The target is a RidA family protein from Alphaproteobacteria.

Target sequence: MVKRLNFPDIIDSDAPFTSVVVDDRYVFMAGVVAADTAVGQALLGDIAAETREVMETIGKLLGKIDLSMSDIVRVDVHLTDIKQMDAMNRVYGTFFEADAYPARTCVQSEGLYGGSLIEVTCVARLSTG

Starting antibody Fv, numbered sequentially along each chain: VH: EVQLVESGGGLVQPGGSLRLSCAASGFTVSKYTIHWVRQAPGKGLEWVGLIYLGQGYTIYDPKFQDRATISADNSKNTAYLQMNSLRAEDTAVYYCARIENGAFSYWGQGTLVTVSS VL: DIQMTQSPSSLSASVGDRVTITCRASRDIGKYLNWYQQKPGKAPKVLIYYADELQEGVPSRFSGSGSGTDYTLTISSLQPEDFATYYCLQLYELTFTFGQGTKVEIK

Structure prediction before any mutation:
């Protein structure tokens, strides 16, 4: 049974997406940008701050379904400037154990919602019963 | 080198108005949020508000919202704080600041506004 | 608004002393906390971001710790240049709020 979950206390949006979709073994998360949160909007323009806000927000969403960052198996990262990847990585890497990074793609995009520098989309895995 | 320089402070009478400038160099002001923070003499720091010119929005501490307007001019790489209906308690050094690593890592040296009869 | 309460409001210490300053938030702020140092007539200078990350160029005698609502700035061995006022700031929720400050004075 597919569950479609929104958590307006974390991301409040009336746009046509679901924040967290749970299906059997997997959790599909909508892409997250810093502009999705009020505090993130106040931090725009700084790749380190935007990355931290985005990753913290993902962690909060996972916490709503009793998961953590360690349950993430796939990540897609969009940057408006790929040259900022190393700066992004320095913050991004702090959210995972060094021997347990999820699979990842990182690409450059022309623009992201709200003037954000980074968007992160995750897939997490439920434990098997 | 990132620099912020405030100007436009001075003596003003109660009920008056003043516009402060925050001239930025070493970065494009429209690509970052620019924040205003003030400090009354001998007192602590108080966040006033911000502008993000790139998306055209401002956010204020509610207690200033009726009397403050934050704006920016990208062609001059400068942000502004307009204060109206000034009172004695608005006497303060006004700073502009920019975020780096989720902290105010860049500050100007401040400009003093004195509200006095 | 999230209220930030610093303790103590002031303290007197000697060079070489270990100094501890605390900051309590009225709600959980998820380590979105900075520490700043300010000397008279100067703008604040960030020391610590994200509760425990040392800003580049800041001496290692400064350290931060804490989580949830309780945070601590520690100066392991106070130096003459460390006599200043210290502020915490939460960046978890708008409106951003500073603690009232802690003045560190020479004994």
């Amino acid at each position: 049974m597919v569950k479609r979950l929104n958590f307006p206390d974390i991301i409040d949006s009336d746009a046509p997406f679901t924040s967290v979709v749970v299906d059997d073994r997997y959790v599909f998360m909508a892409g997250v940008v810093a502009a999705d949160t009020a505090v993130g909007q106040a931090l725009l323009g700084d790749i380190a701050a935007e990355t931290r806000e985005v990753m913290e927000t993902i962690g909060k969403l996972l916490g709503k379904i009793d998961l953590s960052m360690s349950d993430i198996v796939r990540v897609d990262v969009h940057l408006t400037d790929i040259k900022q990847m190393d700066a992004m990585n320095r913050v991004y890497g702090t959210f995972f154990e060094a021997d347990a990074y999820p699979a990842r793609t990182c690409v450059q995009s022309e623009g992201l919602y709200g003037g954000s520098l980074i968007e992160v989309t995750c897939v997490a895995r439920l434990s098997t019963g | 080198e990132v620099q912020l320089v405030e100007s436009g402070g001075g003596l003003v009478q109660p009920g008056g108005s003043l516009r402060l400038s925050c001239a930025a160099s070493g970065f494009t002001v429209s690509k970052y949020t620019i924040h205003w923070v003030r400090q009354a003499p001998g007192k602590g720091l108080e966040w006033v508000g911000l502008i993000y010119l790139g998306q055209g929005y401002t956010i204020y501490d509610p207690k200033f919202q009726d009397r403050a307007t934050i704006s920016a001019d990208n062609s001059k790489n400068t942000a502004y704080l307009q204060m109206n209906s000034l009172r004695a308690e608005d006497t303060a050094v006004y700073y502009c600041a920019r975020i780096e690593n989720g902290a105010f890592s860049y500050w100007g040296q401040g400009t003093l506004v004195t509200v006095s009869s | 608004d999230i209220q930030m309460t610093q303790s103590p409001s002031s303290l007197s210490a000697s060079v070489g002393d270990r100094v501890t300053i605390t900051c309590r938030a009225s709600r959980d702020i998820g380590k979105y906390l900075n520490w700043y140092q300010q000397k008279p007539g100067k703008a604040p200078k960030v020391l610590i971001y994200y509760a425990d990350e040392l800003q580049e160029g800041v001496p290692s005698r400064f350290s931060g710790s804490g989580s949830g609502t309780d945070y601590t700035l520690t100066i392991s061995s106070l130096q003459p240049e460390d006599f200043a006022t210290y502020y915490c700031l939460q960046l978890y929720e708008l409106t951003f709020t500073f603690g009232q400050g802690t003045k560190v004075e020479i004994k």

All structures and binding changes described here are computed predictions, not experimental observations.

## Trial 1

How would the starting design fare with VL F96L?

Result: Likely far worse. VL Phe96 packs against the target's Val39 and Ala42, and with leucine no reliable complex is predicted. The smaller side chain may leave this nonpolar patch poorly covered.

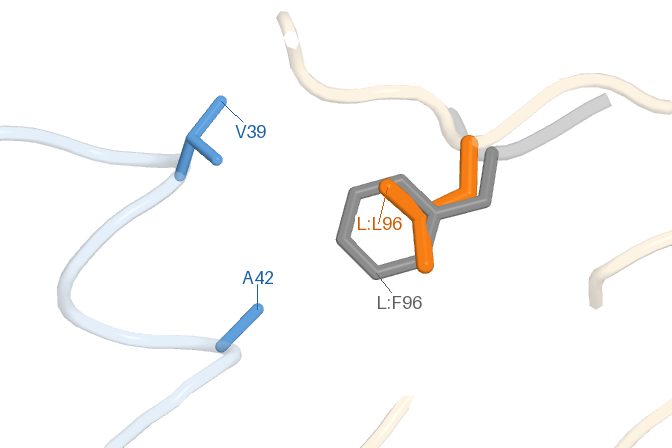
VL F96L beside target Val39 and Ala42, with the old side chain gray, the new one orange and target residues blue. Each close-up shows one of several predicted models, with close polar atoms joined by dashes; a bond that most other predictions lack is treated as absent in the text.

## Trial 2

Do VL Y50D and F96A make the binder less effective?

Result: Yes, far less, the model predicts, and it finds no convincing pose. VL Tyr50 normally rests on target Arg52 and hydrogen-bonds to Glu56, which aspartate could repel. Alanine also removes the VL Phe96 ring, so either mutation could be responsible.

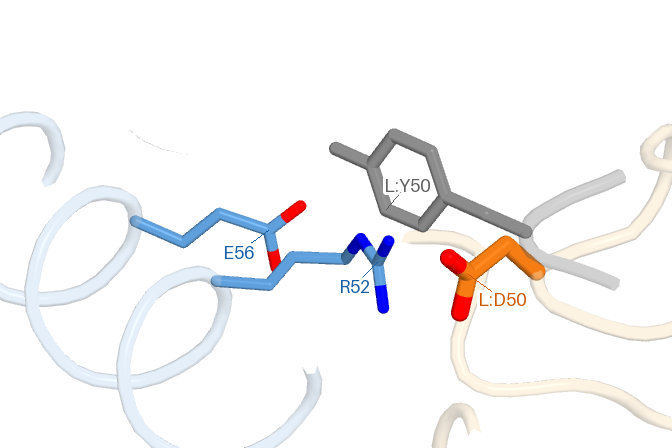
VL Y50D with target Arg52 and Glu56.

## Trial 3

Should VL E93R be avoided?

Result: Yes, predicted binding drops sharply. VL Glu93 only grazes target Val39, yet reversing its charge leaves no dependable pose. The contacts do not explain this.

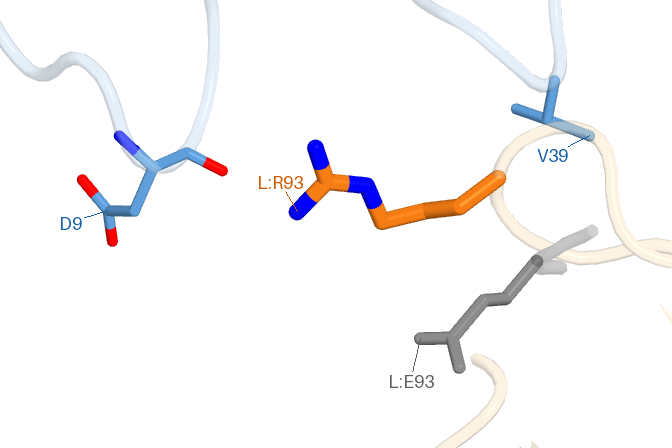
VL E93R, overlaid on the earlier pose, with target Asp9 and Val39.

## Trial 4

How would the binder fare with VH Y57T, VH I99K and VL Y49Q?

Result: Likely much worse, with no trustworthy pose. Originally VH Tyr57 packs on target Gln41 and bonds to its backbone, VH Ile99 meets Leu43, and VL Tyr49 brushes Arg52. Losing a ring or placing a charge beside leucine could each be costly.

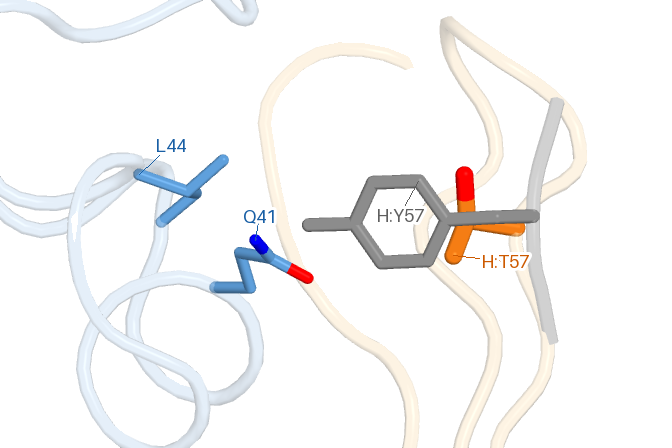
VH Y57T, overlaid on the earlier pose, with target Gln41 and Leu44.

## Trial 5

Do VH L50I and VL Y32F weaken binding?

Result: No, predicted binding improves, and this becomes the working design. VH Ile50 keeps leucine's contact with target Ala42. VL Phe32, lacking a hydroxyl, gives up the hydrogen bond to target Glu53 but packs on Arg52 as well as Glu56.

Nearby, the VH Thr33 side chain trades its bond to the target's Ala42 backbone for bonds to those of Gln41 and Leu44, while VH Tyr57 loses its Gln41 bond. The fit may be snugger, though neither mutation can take sole credit.

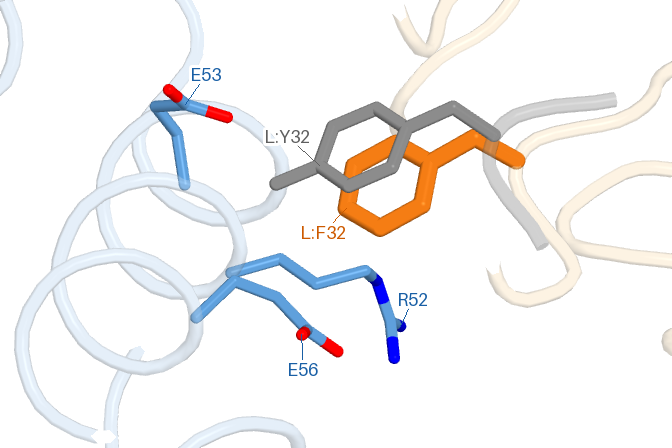
VL Y32F with target Arg52, Glu53 and Glu56.

## Trial 6

Should VH I59M and VL Y50W be avoided?

Result: Not necessarily; the pair is predicted to be about neutral, and the working design stays. VH Met59 reaches target Gln41 as well as Ala38, and the larger VL Trp50 extends from Arg52 to Ala48 and Val91. Contacts with target Gly114, Leu43 and Glu56 are lost elsewhere, perhaps cancelling the gains.

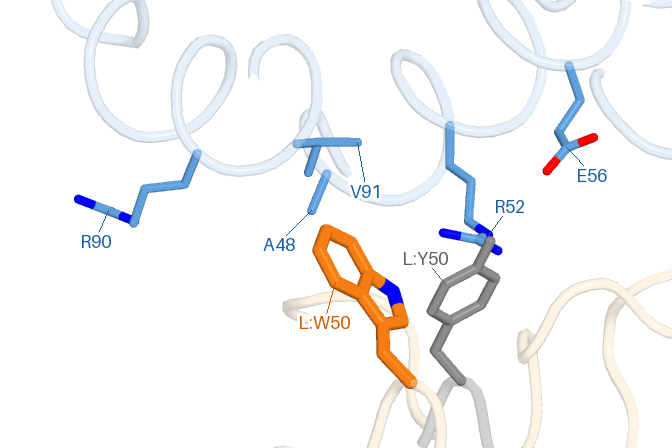
VL Y50W with target Ala48, Arg52, Glu56, Arg90 and Val91.

## Trial 7

How would VH Y57W with I59V compare with the working design?

Result: Likely far worse, and no credible complex emerges. VH Tyr57 fits against target Gln41, Leu44 and Gly114, while VH Ile59 touches Ala38. Tryptophan may be too bulky, or valine too short.

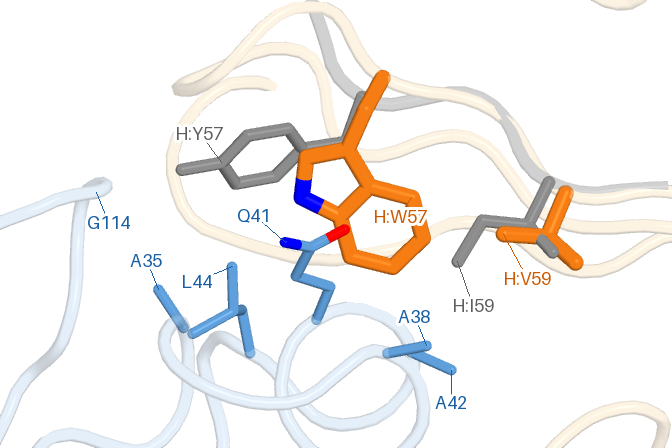
VH Y57W and I59V, overlaid on the earlier pose, with target Ala35, Ala38, Gln41, Ala42, Leu44 and Gly114.

## Trial 8

Do VH T33N, VH I50L and VL F32R make the binder less effective?

Result: Yes, it is predicted to be less effective. VH Asn33 bonds to the target backbone at Gln41, Ala42 and Leu44, but loses threonine's Ala42 packing and the main-chain bond to Leu44. VH Leu50 still touches Ala42, and VL Arg32 swaps packing on Arg52 for salt bridges with target Glu53 and Glu56. The new polar contacts apparently do not repay the losses.

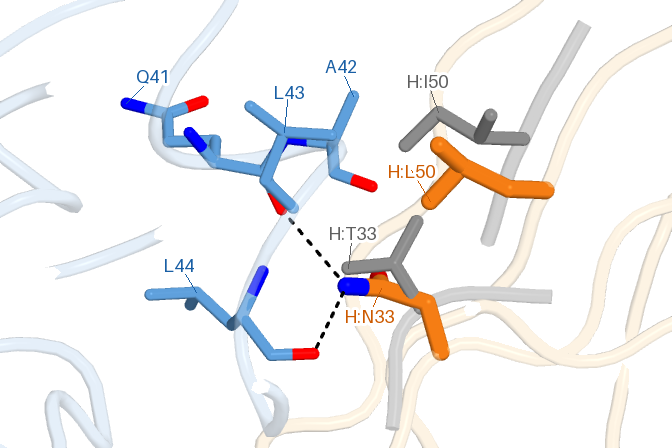
VH T33N and I50L with target Gln41, Ala42, Leu43 and Leu44.

## Trial 9

Should VH Y32G with I59V be avoided?

Result: Yes, computed binding falls steeply and the pose becomes uncertain. Glycine removes the VH Tyr32 ring that covers target Gly45, and valine shortens the side chain facing Ala38. Both trials containing VH I59V fare badly, but neither isolates it.

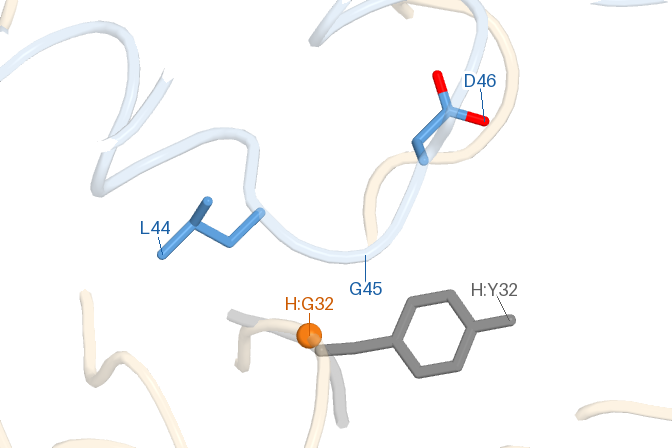
VH Y32G, overlaid on the earlier pose, with target Leu44, Gly45 and Asp46.

## Trial 10

How would the binder fare carrying VH Y52I and VL Y50H?

Result: Likely much worse. VH Tyr52 packs on target Leu44 and Gly115 and bonds to the Gly115 backbone; isoleucine touches only Gln41. VH Leu53 takes up some packing, but neighbouring contacts with Gly114 vanish. VL His50 still meets Arg52, so the missing VH tyrosine seems the likelier cause.

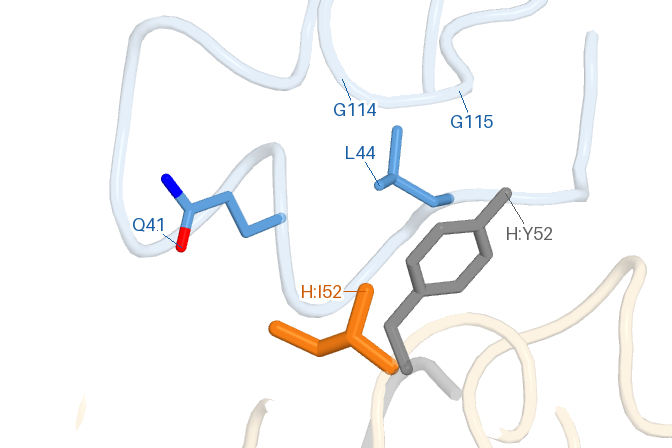
VH Y52I with target Gln41, Leu44, Gly114 and Gly115.

## Trial 11

Does VH T33S weaken binding?

Result: Yes, greatly, according to the prediction. Serine keeps the bond to target Gln41 and the main-chain bond to Leu44, but loses the Ala42 packing and the side-chain bond to Leu44. Threonine's methyl group probably both fills space and orients the hydroxyl.

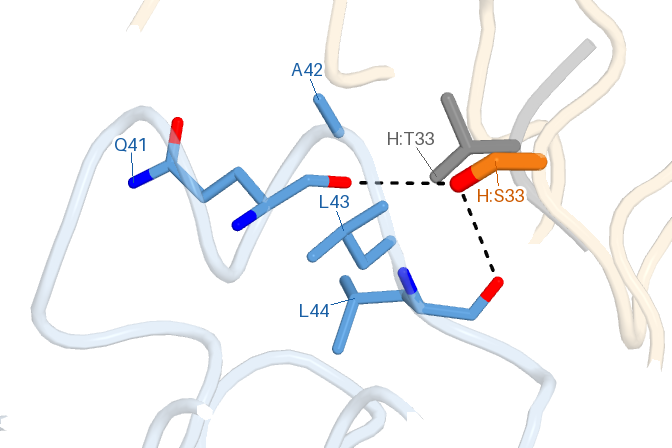
VH T33S with target Gln41, Ala42, Leu43 and Leu44.

## Trial 12

Should VH Y57R with VL E53H be avoided?

Result: Yes, expected binding drops a long way. VH Arg57 hydrogen-bonds to target Gln41 but abandons tyrosine's contacts with Leu44 and Gly114. VL His53 loses what was only a marginal contact with Arg52. A flexible, charged chain may be a poor substitute for the flat VH ring.

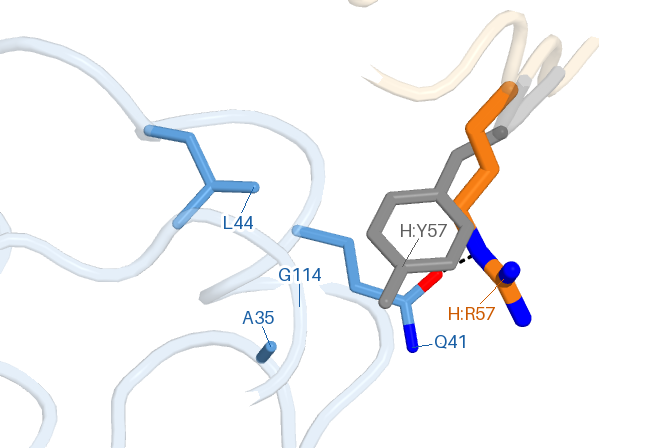
VH Y57R with target Ala35, Gln41, Leu44 and Gly114.

## Trial 13

How would VH I99T compare with the working design?

Result: Likely better, and it is carried forward. Isoleucine merely packs on target Leu43 and Asp46, whereas threonine hydrogen-bonds to Asp46, and the VH Glu100 backbone gains a bond to it too. A small hydroxyl-bearing side chain seems to suit this carboxylate better than a hydrocarbon.

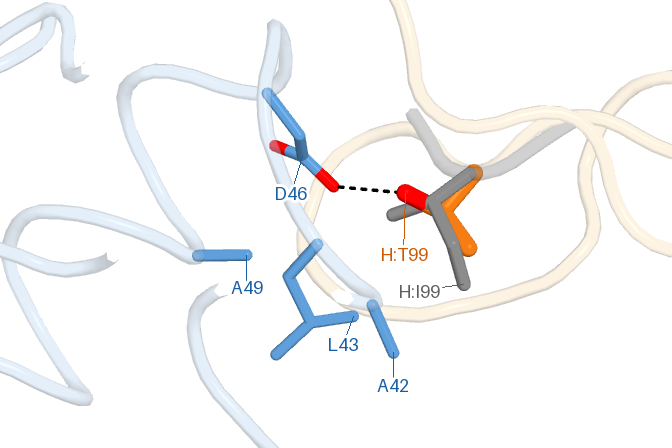
VH I99T with target Ala42, Leu43, Asp46 and Ala49.

## Trial 14

Do VH H35D, VH Y52F and VL Y92Q make the binder less effective?

Result: Yes, the prediction is far poorer, with no settled pose. The mutations replace VH His35, which bonds to the target's Ala42 backbone, remove the VH Tyr52 hydroxyl facing Gly115, and take the VL Tyr92 ring off Lys60. Their separate costs are unknown.

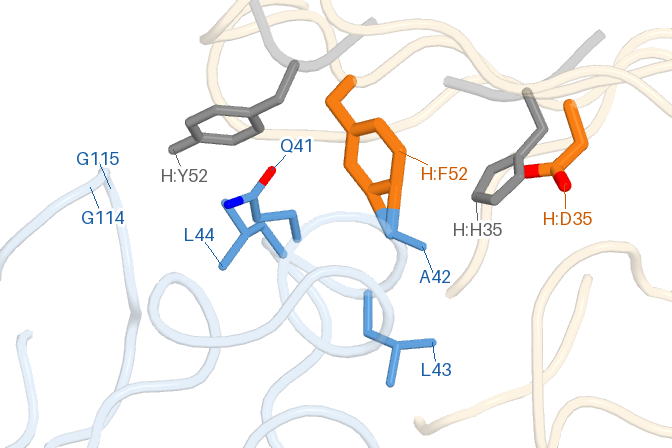
VH Y52F and H35D with target Gln41, Ala42, Leu43, Leu44, Gly114 and Gly115.

## Trial 15

Should VH H35W with Y57I be avoided?

Result: Yes, modelled binding is much weaker. VH Trp35 preserves histidine's bond and packing at target Ala42. VH Ile57 keeps only Gln41, losing Leu44 and both the packing and the backbone bond at Gly114. That loss may explain the drop, although tryptophan's bulk could contribute.

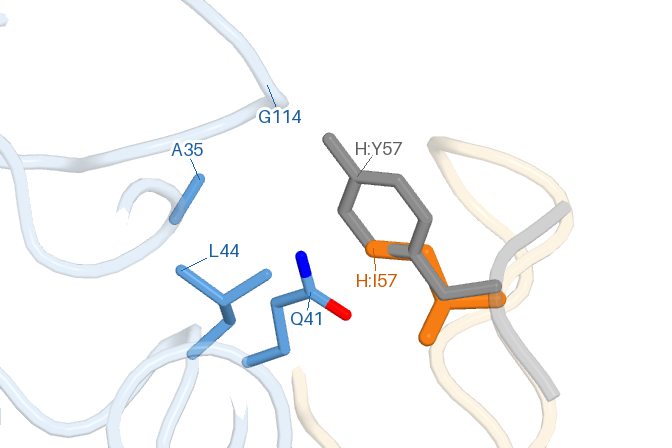
VH Y57I with target Ala35, Gln41, Leu44 and Gly114.

## Trial 16

How would the binder fare with VH G102E, VL F32N and VL L94V?

Result: Likely better, and all three join the working design. VH Glu102 keeps glycine's backbone bond to target Asp46, adds packing on Ala48, Ala49 and Arg52, and forms a salt bridge with Arg52. VL Asn32 replaces ring packing with a hydrogen bond to Glu56, while VL Val94 retains the Ala38 and Val39 contacts. VL Tyr50 also gains a bond to Arg52. The salt bridge is a plausible contributor, but is not tested alone.

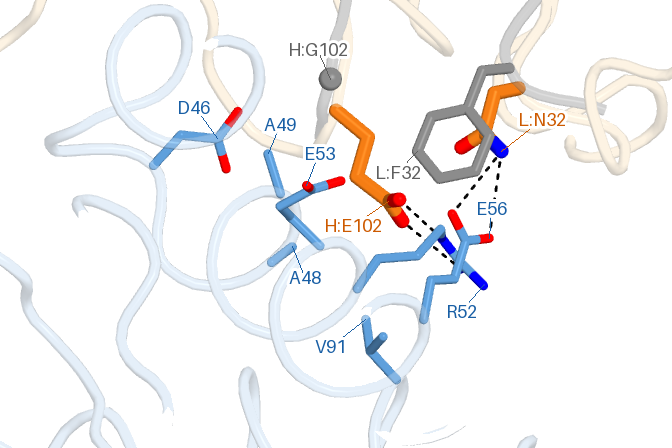
VH G102E and VL F32N with target Asp46, Ala48, Ala49, Arg52, Glu53, Glu56 and Val91.

## What the target wants

The best design comes from trial 16 and carries VH L50I, I99T and G102E with VL Y32N and L94V. It has a confidently modelled interface and is predicted to bind far better than the start.

Final sequence: VH: EVQLVESGGGLVQPGGSLRLSCAASGFTVSKYTIHWVRQAPGKGLEWVGIIYLGQGYTIYDPKFQDRATISADNSKNTAYLQMNSLRAEDTAVYYCARTENEAFSYWGQGTLVTVSS VL: DIQMTQSPSSLSASVGDRVTITCRASRDIGKNLNWYQQKPGKAPKVLIYYADELQEGVPSRFSGSGSGTDYTLTISSLQPEDFATYYCLQLYEVTFTFGQGTKVEIK

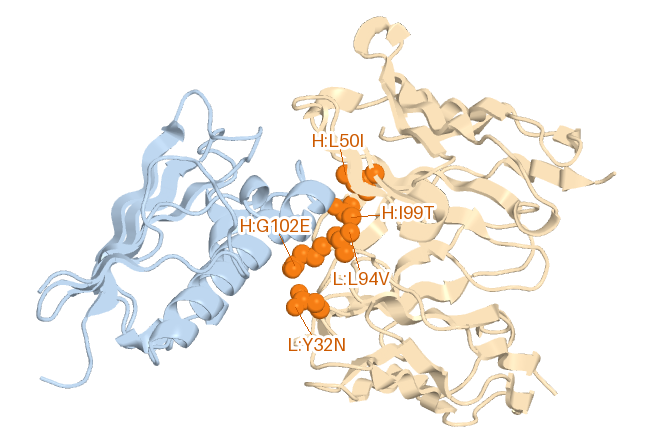
The final complex, with the target pale blue, the binder pale orange and side chains that differ from the start as orange spheres.

The predictions favor close packing and backbone hydrogen bonds along target Ala38 to Gly45. VH Thr33 and VL Phe96 have the clearest support, since even conservative replacements fare badly. Evidence from combined mutations also favors keeping VH His35 at Ala42, VH Tyr32 over Gly45, and VH Tyr52 and Tyr57 against Leu44, Gly114 and Gly115.

On the charged side, they favor a small hydrogen-bond donor at VH 99 for target Asp46. Less certainly, they favor glutamate at VH 102 for Arg52 and a neutral partner for Glu56, such as VL Asn32.

They disfavor shrinking VH Thr33 or VL Phe96, putting arginine at VL 93, and trading snug packing for extra polar contacts.